Engineer: Which surface does the binder cover on our target, NADH-quinone oxidoreductase subunit C from Bacillaceae?

Target: MSEHLLNLVKETIQNQHGEEAVEEADMNFEKPFITIWSEHWTHSLAETLRDGDEFRFDFLSCLTGVDYEEHMEVVYNFYSFPHDQYLYLKVKTPRTSPSVISVQPLWKTANWHEREAYDLLGINFSGHPNLKRILLQDEWEGHPLRKDYVTDKKAMGLE

Starting minibinder: MDKEKIYEKVKRELEKRGKKMRLTLEEFVELMEENKDEFEEASKYENYEEIIVKFFLRLFLFR

Structure prediction before any mutation:
Amino acid sequence: MSEHLLNLVKETIQNQHGEEAVEEADMNFEKPFITIWSEHWTHSLAETLRDGDEFRFDFLSCLTGVDYEEHMEVVYNFYSFPHDQYLYLKVKTPRTSPSVISVQPLWKTANWHEREAYDLLGINFSGHPNLKRILLQDEWEGHPLRKDYVTDKKAMGLE
Amino acid sequence: MDKEKIYEKVKRELEKRGKKMRLTLEEFVELMEENKDEFEEASKYENYEEIIVKFFLRLFLFR
């Protein structure tokens, strides 16, 4: 029940951070997505999404940085194996000194995507154990002319 | 978990899209070992292979 999940995540965020913390909550291609500002994306909220009985988002399928000129976003595609459900979380950050928490301590697979977003967009991931450029340059090298930026936005349905 | 099977599936899906797998099997297995707890936990579910293959496709396809 994707609409139930949307409402539950929205309520959880609002209970932790206030009713105004949720910028947007909607269904996109029948998948729930929620938009918040980076000040409301906390380790406590991330732990709730990963470990809460109703959520159990134990797998991070994708993490993508997006540049909207007036602000930046980090878009998370969470998946729950126990519940077979998806959540898209969009975290807005100011364009000047863009920063969000690192979720690598909770989803170790975030390591590669966070380093890519840092490398390509300059988004800081606070608490990341190794926020350096990817060491395997031929396989991981960010490239300004790569089609990834355009394709990722369309694939995630964010515009 | 059969890491070689996952590698071959990711490789085939990349080839269908005109891309080459840039890692050897050994390098891919080493990459999976960096996150072994998450992949091992996922392997307890029947659909784990599909989800993990999609994860790696997204990781490699746009690089």

Analyst: It covers an aromatic-rich patch running from the target's strand residues Phe59 and Tyr79 and loop residue Phe81 to helical Trp112, His113 and Glu116, mainly using its own second and third helices. All structures and binding changes here come from computation, not measurement.

Engineer: What about Phe62Lys in the binder's tail, where phenylalanine touches target Thr151?

Analyst: The modelled interface holds steady, so the starting design remains the current lead. Lysine forms a salt bridge with target Glu116 and hydrogen bonds to His113 and the Leu63 backbone. These may only offset the cost of taking a charge out of water.

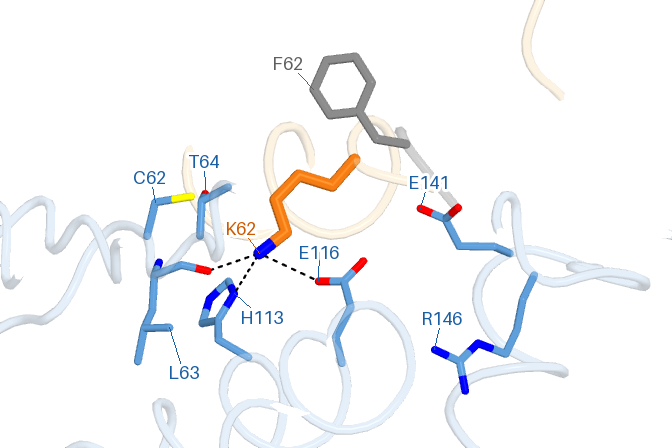
Phe62Lys near target Leu63, His113 and Glu116, with the old side chain gray, the new one orange and target residues blue. Dashes in these pictures mark polar contacts in a single prediction; the discussion ignores those that don't recur across predictions.

Engineer: Suppose Phe62Lys comes with Leu31Met, whose second-helix leucine touches target Trp112 and Trp140.

Analyst: The modelled interface improves, making this mutant the current lead. Lysine makes the same polar contacts, methionine keeps only Trp112, and binder Phe56 now reaches that ring too. Since lysine alone is neutral, methionine appears to make the difference, perhaps by letting neighbors settle around the tryptophan.

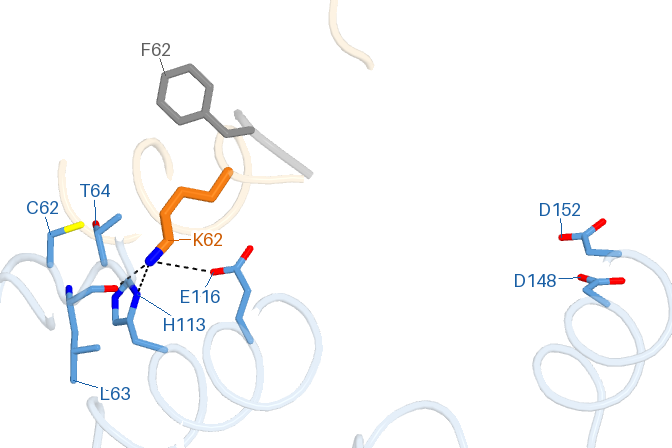
Phe62Lys beside target Leu63, His113 and Glu116.

Engineer: In the third helix, Ile51 rests against target Phe59, Tyr79 and Phe81. What does Ile51Ala do?

Analyst: The modelled interface deteriorates sharply, and the binder cannot be placed reliably. Alanine may leave a gap among those rings.

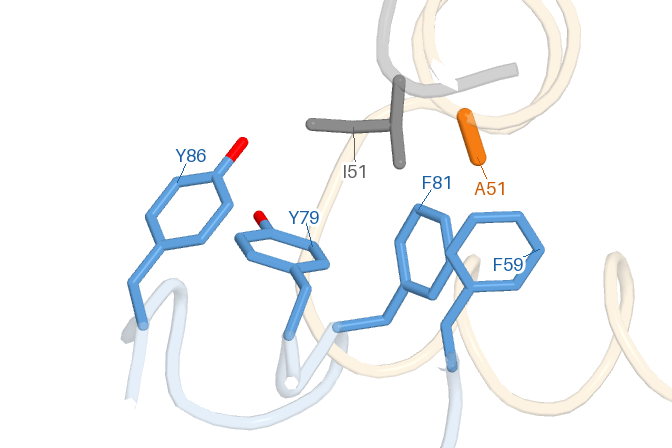
Ile51Ala overlaid on the earlier pose, with target Phe59, Tyr79 and Phe81.

Engineer: And Ile51Ala with Asn35Ala and Arg58Asn? Asn35 touches target Lys108, Thr109 and Trp112, hydrogen bonding to the Thr109 backbone. Arg58 bonds to Ser61 and touches Cys62.

Analyst: Here the modelled interface improves, and all three enter the current lead. Ala35 touches Lys108 and Trp112, Ala51 touches Phe59 and Phe81, and Asn58 bonds to the Ser61 backbone while keeping Cys62. Ala51 thus depends on context. Smaller side chains together may seat the helices differently, though neither companion can be credited separately.

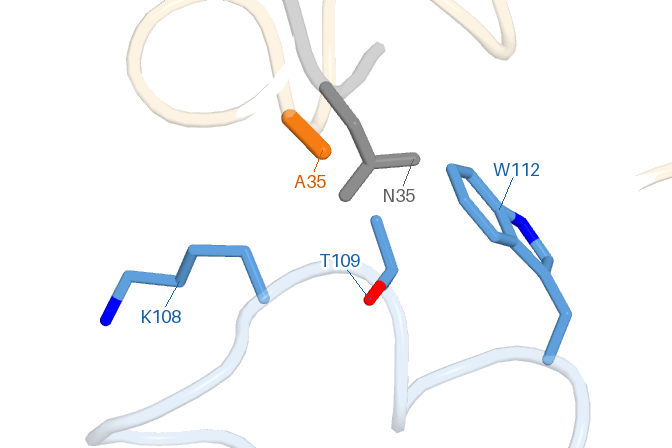
Asn35Ala with target Lys108, Thr109 and Trp112.

Engineer: How about Phe55Met? That third-helix ring lies centrally, against target Phe59, Ser61, Thr109, Trp112 and His113.

Analyst: The modelled interface improves greatly, giving a new current lead. Methionine keeps the same partners, while binder Leu23, Ile52 and Phe56 gain contact with target Leu136, Phe59 and Trp112, respectively. A flexible hydrophobic chain probably fits this hollow more easily than a rigid ring.

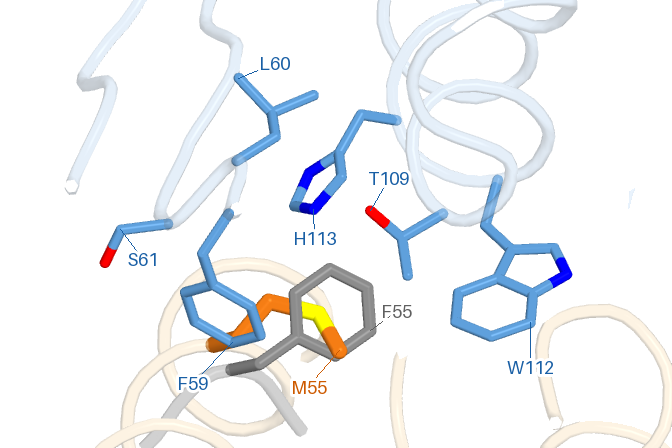
Phe55Met among target Phe59, Ser61, Thr109, Trp112 and His113.

Engineer: What of Ala42Ile with Phe60Leu? Ala42, in the second helix, touches target Phe81; Phe60, in the third, touches Leu136.

Analyst: The modelled interface is essentially unchanged, and the current lead stays. Isoleucine adds target Phe59, but leucine finds no lasting partner and binder Asn47 loses Tyr79 and Phe81. Gains and losses may cancel.

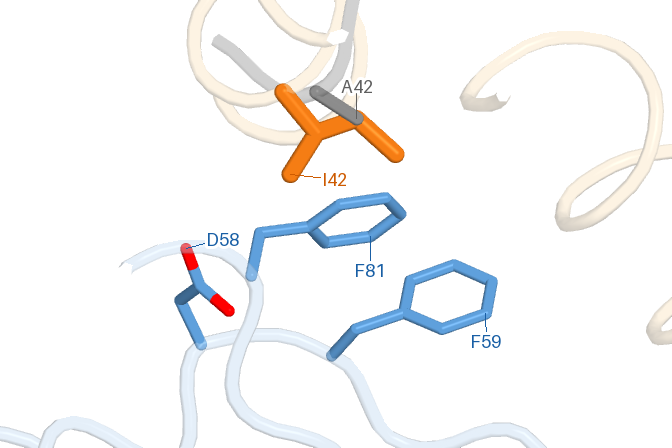
Ala42Ile near target Phe59 and Phe81.

Engineer: Second-helix Glu38 lies against target Trp107 and Lys108, hydrogen bonding to the Lys108 and Thr109 backbone. How does Glu38Gln fare?

Analyst: The modelled interface deteriorates. Glutamine bonds to the Leu106 and Lys108 backbone, losing Thr109, and binder Arg22 loses its salt bridge to target Asp138. A charged carboxylate probably accepts backbone hydrogen bonds better than a neutral amide.

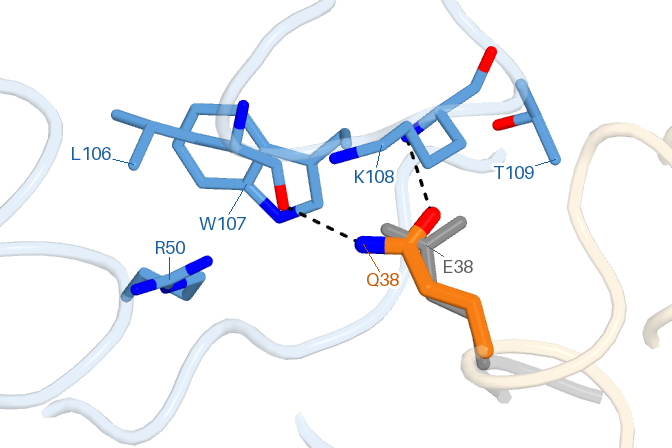
Glu38Gln beside target Leu106, Trp107, Lys108 and Thr109.

Engineer: And Glu38Gln together with Glu27Ile, at a second-helix position with no persistent target contact?

Analyst: Again the modelled interface deteriorates relative to the current lead. Isoleucine finds no partner, and glutamine retains only its Lys108 backbone bond, so the added hydrophobic group seems to offer no compensation.

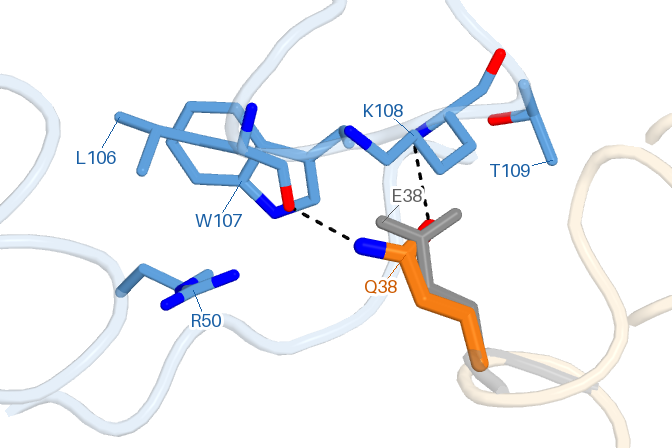
Glu38Gln near target Trp107, Lys108 and Thr109, with the old binder overlaid on the new pose.

Engineer: What about Leu59Met and Phe60Lys? Both third-helix residues touch target Leu136, and Leu59 also meets Trp112 and His113.

Analyst: There is a large deterioration in the modelled interface. Methionine keeps Trp112 and His113, while residue 60 contacts Glu116. Both lose Leu136, as does binder Leu23, suggesting that a hydrophobic cluster comes apart.

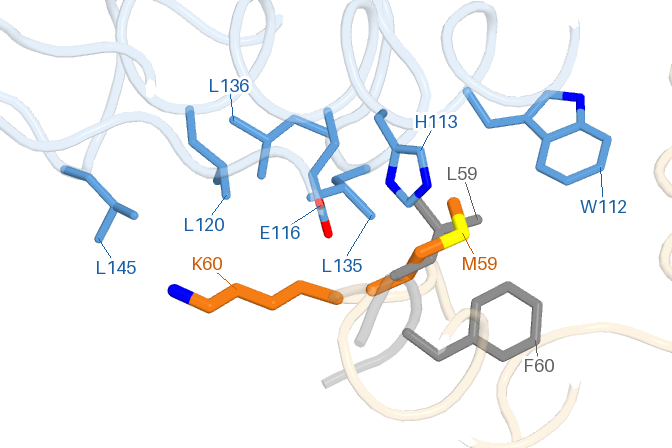
Leu59Met and Phe60Lys near target Trp112, His113, Glu116 and Leu136.

Engineer: Tyr45, in the loop between those helices, leans on target Phe81 and Pro82. What happens with Tyr45Glu?

Analyst: The modelled interface deteriorates markedly. Glutamate keeps Phe81 but loses Pro82, and binder Asn47 loses its hydrogen bond to Tyr79. A charged group is probably a poor cover for these nonpolar rings.

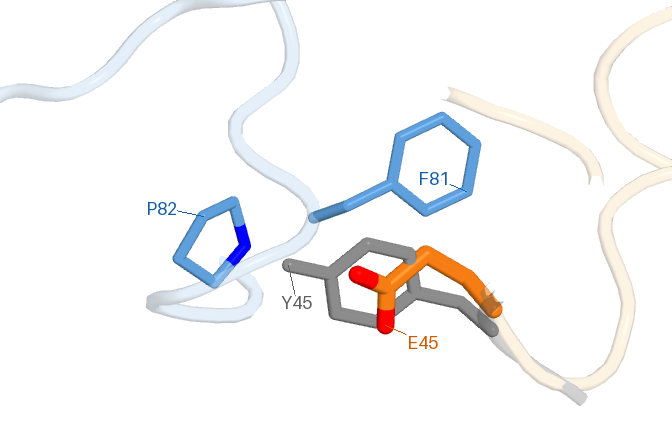
Tyr45Glu with target Phe81 and Pro82.

Engineer: Consider Glu34Phe, Leu59Ser and Phe60Tyr. Second-helix Glu34 hydrogen bonds to target Asn111 and Trp112, while the other two share Leu136.

Analyst: Together they make the modelled interface deteriorate heavily. Phe34 touches Lys108 and Asn111 but cannot replace the hydrogen bonds. Ser59 trades its packing for a bond to Glu116, and Tyr60 has no stable partner. Any of these losses could contribute.

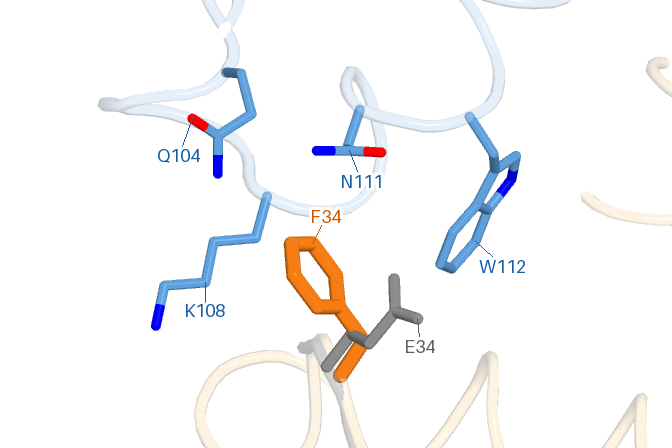
Glu34Phe near target Lys108, Asn111 and Trp112.

Engineer: What about Leu23Ile, Glu38Asp and Leu59Ile? Loop residue Leu23 joins Leu59 on target Leu136, and Glu38 holds the backbone beside Trp107.

Analyst: Although the chemistry is similar, the modelled interface deteriorates greatly. Aspartate keeps the backbone bonds but loses Trp107. Both isoleucines miss Leu136, with Ile23 just grazing Trp140. Reach and branching seem to matter, though their effects are inseparable here.

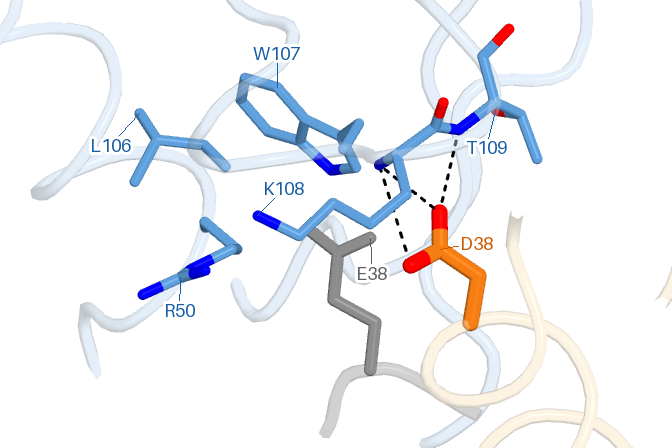
Glu38Asp with target Trp107, Lys108 and Thr109.

Engineer: And Tyr45Trp, Ala51Leu and Leu59Thr? Tyr45 covers target Phe81 and Pro82, Ala51 meets Phe59 and Phe81, and Leu59 spans Trp112, His113 and Leu136.

Analyst: The modelled interface deteriorates substantially. Tryptophan keeps tyrosine's partners and Leu51 adds Tyr79, but threonine makes only a hydrogen bond to His113. Lost packing at 59 is a plausible cause, as is crowding from the larger residues.

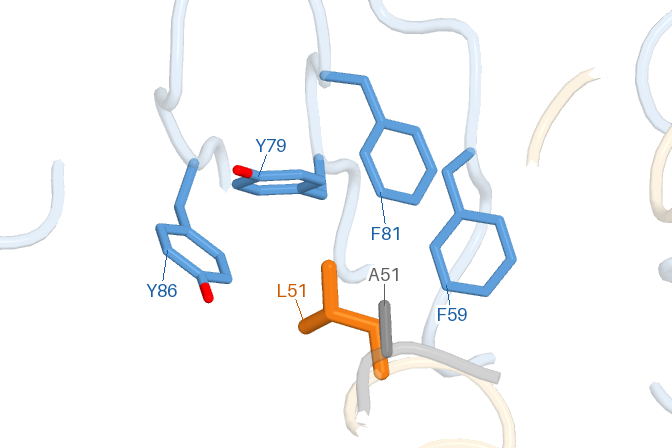
Ala51Leu among target Phe59, Tyr79 and Phe81.

Engineer: How do Glu34Asp, Glu38Thr and Ile52Val do? The glutamates bond to target Asn111, Trp112 and the nearby backbone, and third-helix Ile52 touches Phe59.

Analyst: The deterioration in the modelled interface is severe, with no dependable binding position. All three side chains shorten and may fall short of their partners, but that is conjecture.

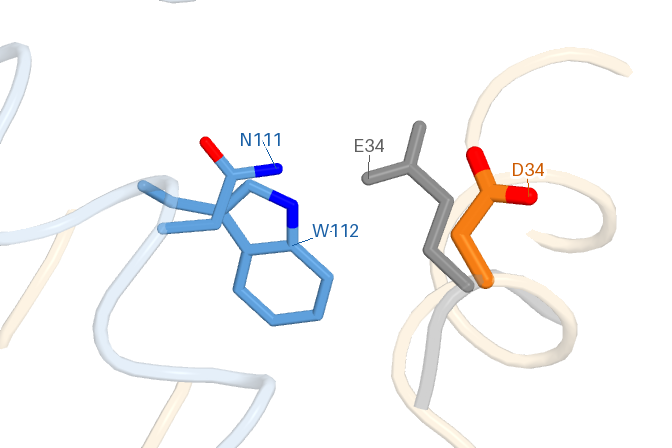
Glu34Asp overlaid on the earlier pose, with target Asn111 and Trp112.

Engineer: What about Ala35Leu with Arg63Lys? Ala35 touches target Lys108, and terminal Arg63 only brushes Glu116.

Analyst: The modelled interface deteriorates by a wide margin. Lysine stays marginal, while leucine adds Thr109 and Trp112. Binder Glu34 loses its hydrogen bonds and Arg22 its salt bridge, so bulk at 35 may displace the helix.

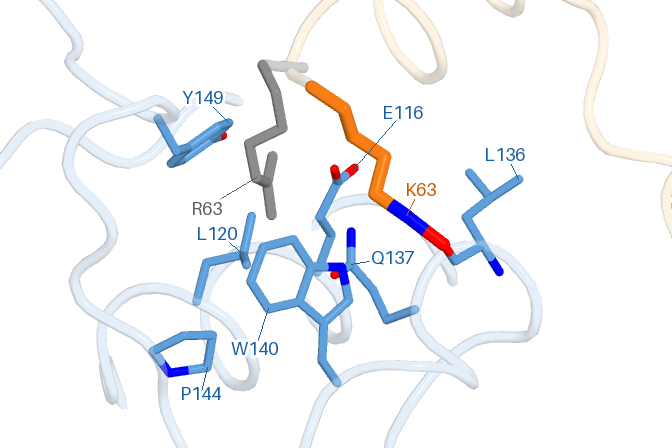
Arg63Lys near target Glu116 and Leu136.

Engineer: And Glu38Asn, Ala42Ser and Arg63Met? The old residues hold the target's Lys108 and Thr109 backbone, touch Phe81 and skim Glu116, respectively.

Analyst: This mutant's modelled interface deteriorates strongly. Ser42 adds a hydrogen bond to target Asp58 and Met63 reaches Leu135, but Asn38 loses Thr109 and binder Asn58 loses Ser61 and Cys62. The new peripheral contacts apparently cannot compensate.

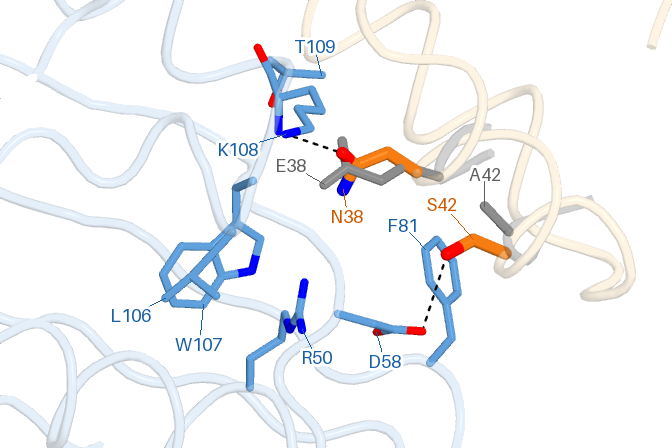
Glu38Asn and Ala42Ser near target Asp58, Phe81, Lys108 and Thr109.

Engineer: What of Arg22Gly, Glu38Phe and Phe60Trp? Loop residue Arg22 touches target Gln137 and pairs with Asp138, Glu38 grips the backbone, and Phe60 meets Leu136.

Analyst: The modelled interface deteriorates drastically, leaving the binder's placement uncertain. Glycine cannot form the salt bridge, nor phenylalanine the hydrogen bonds, which may explain it.

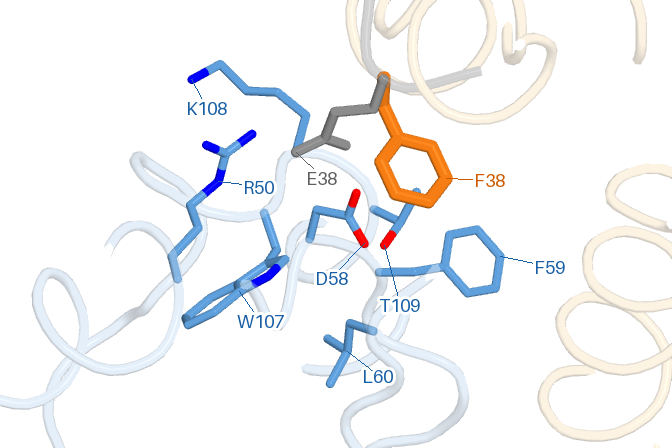
Glu38Phe overlaid on the earlier pose, with target Trp107, Lys108 and Thr109.

Engineer: And Glu38Leu, Ala51Tyr and Arg63Leu, changing the contacts with the target's Lys108 and Thr109 backbone, its Phe59 and Phe81 rings, and, faintly, Glu116?

Analyst: A steep deterioration in the modelled interface follows, with no trustworthy arrangement. Leucine's side chain cannot accept hydrogen bonds, and tyrosine may crowd the rings, but no contacts are available to confirm either.

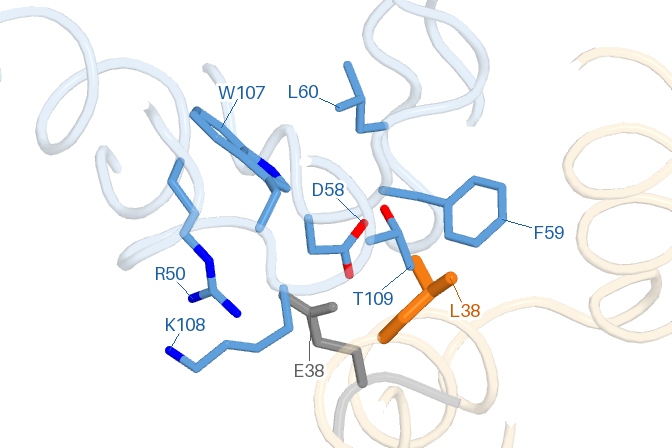
Glu38Leu overlaid on the earlier pose, with target Trp107, Lys108 and Thr109.

Engineer: Which design comes out best overall?

Analyst: It carries Leu31Met, Asn35Ala, Ile51Ala, Phe55Met, Arg58Asn and Phe62Lys. Its modelled interface improves greatly over the start and is predicted with confidence.

Final binder: MDKEKIYEKVKRELEKRGKKMRLTLEEFVEMMEEAKDEFEEASKYENYEEAIVKMFLNLFLKR

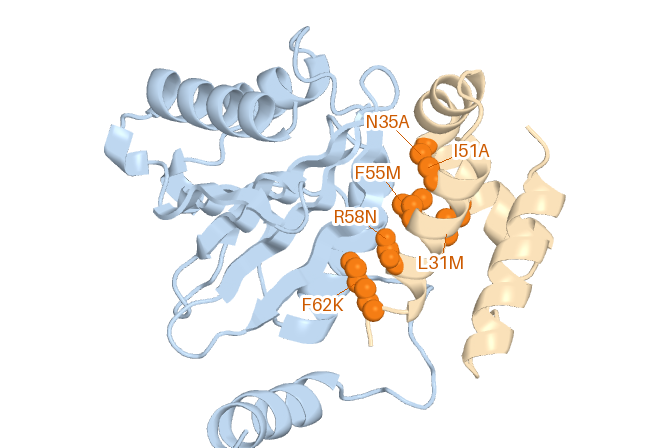
The final complex, with the target pale blue, the binder pale orange and substituted side chains as orange spheres.

Engineer: So what does this target want from a binder?

Analyst: The predictions favor a close-fitting hydrophobic center with polar anchors around it. Single substitutions give the clearest evidence: flexible methionine at binder position 55 between target Phe59 and Trp112, glutamate at 38 against the Lys108 and Thr109 backbone, and tyrosine over glutamate at 45 on Phe81 and Pro82. Methionine at 31 also helps, at least alongside Lys62.

Combined substitutions more tentatively favor Leu23 and Leu59 on target Leu136, Glu34 bonding to Asn111 and Trp112, and Arg22 pairing with Asp138. Alanine at 51 is favored only in company with Ala35 and Asn58.

The predictions argue against removing the charge at 38, putting an acid at 45 or shrinking 51 alone, and, less certainly, against bulk at 35 or small polar residues at 59. They give little reward for extra contacts that come at the expense of existing anchors.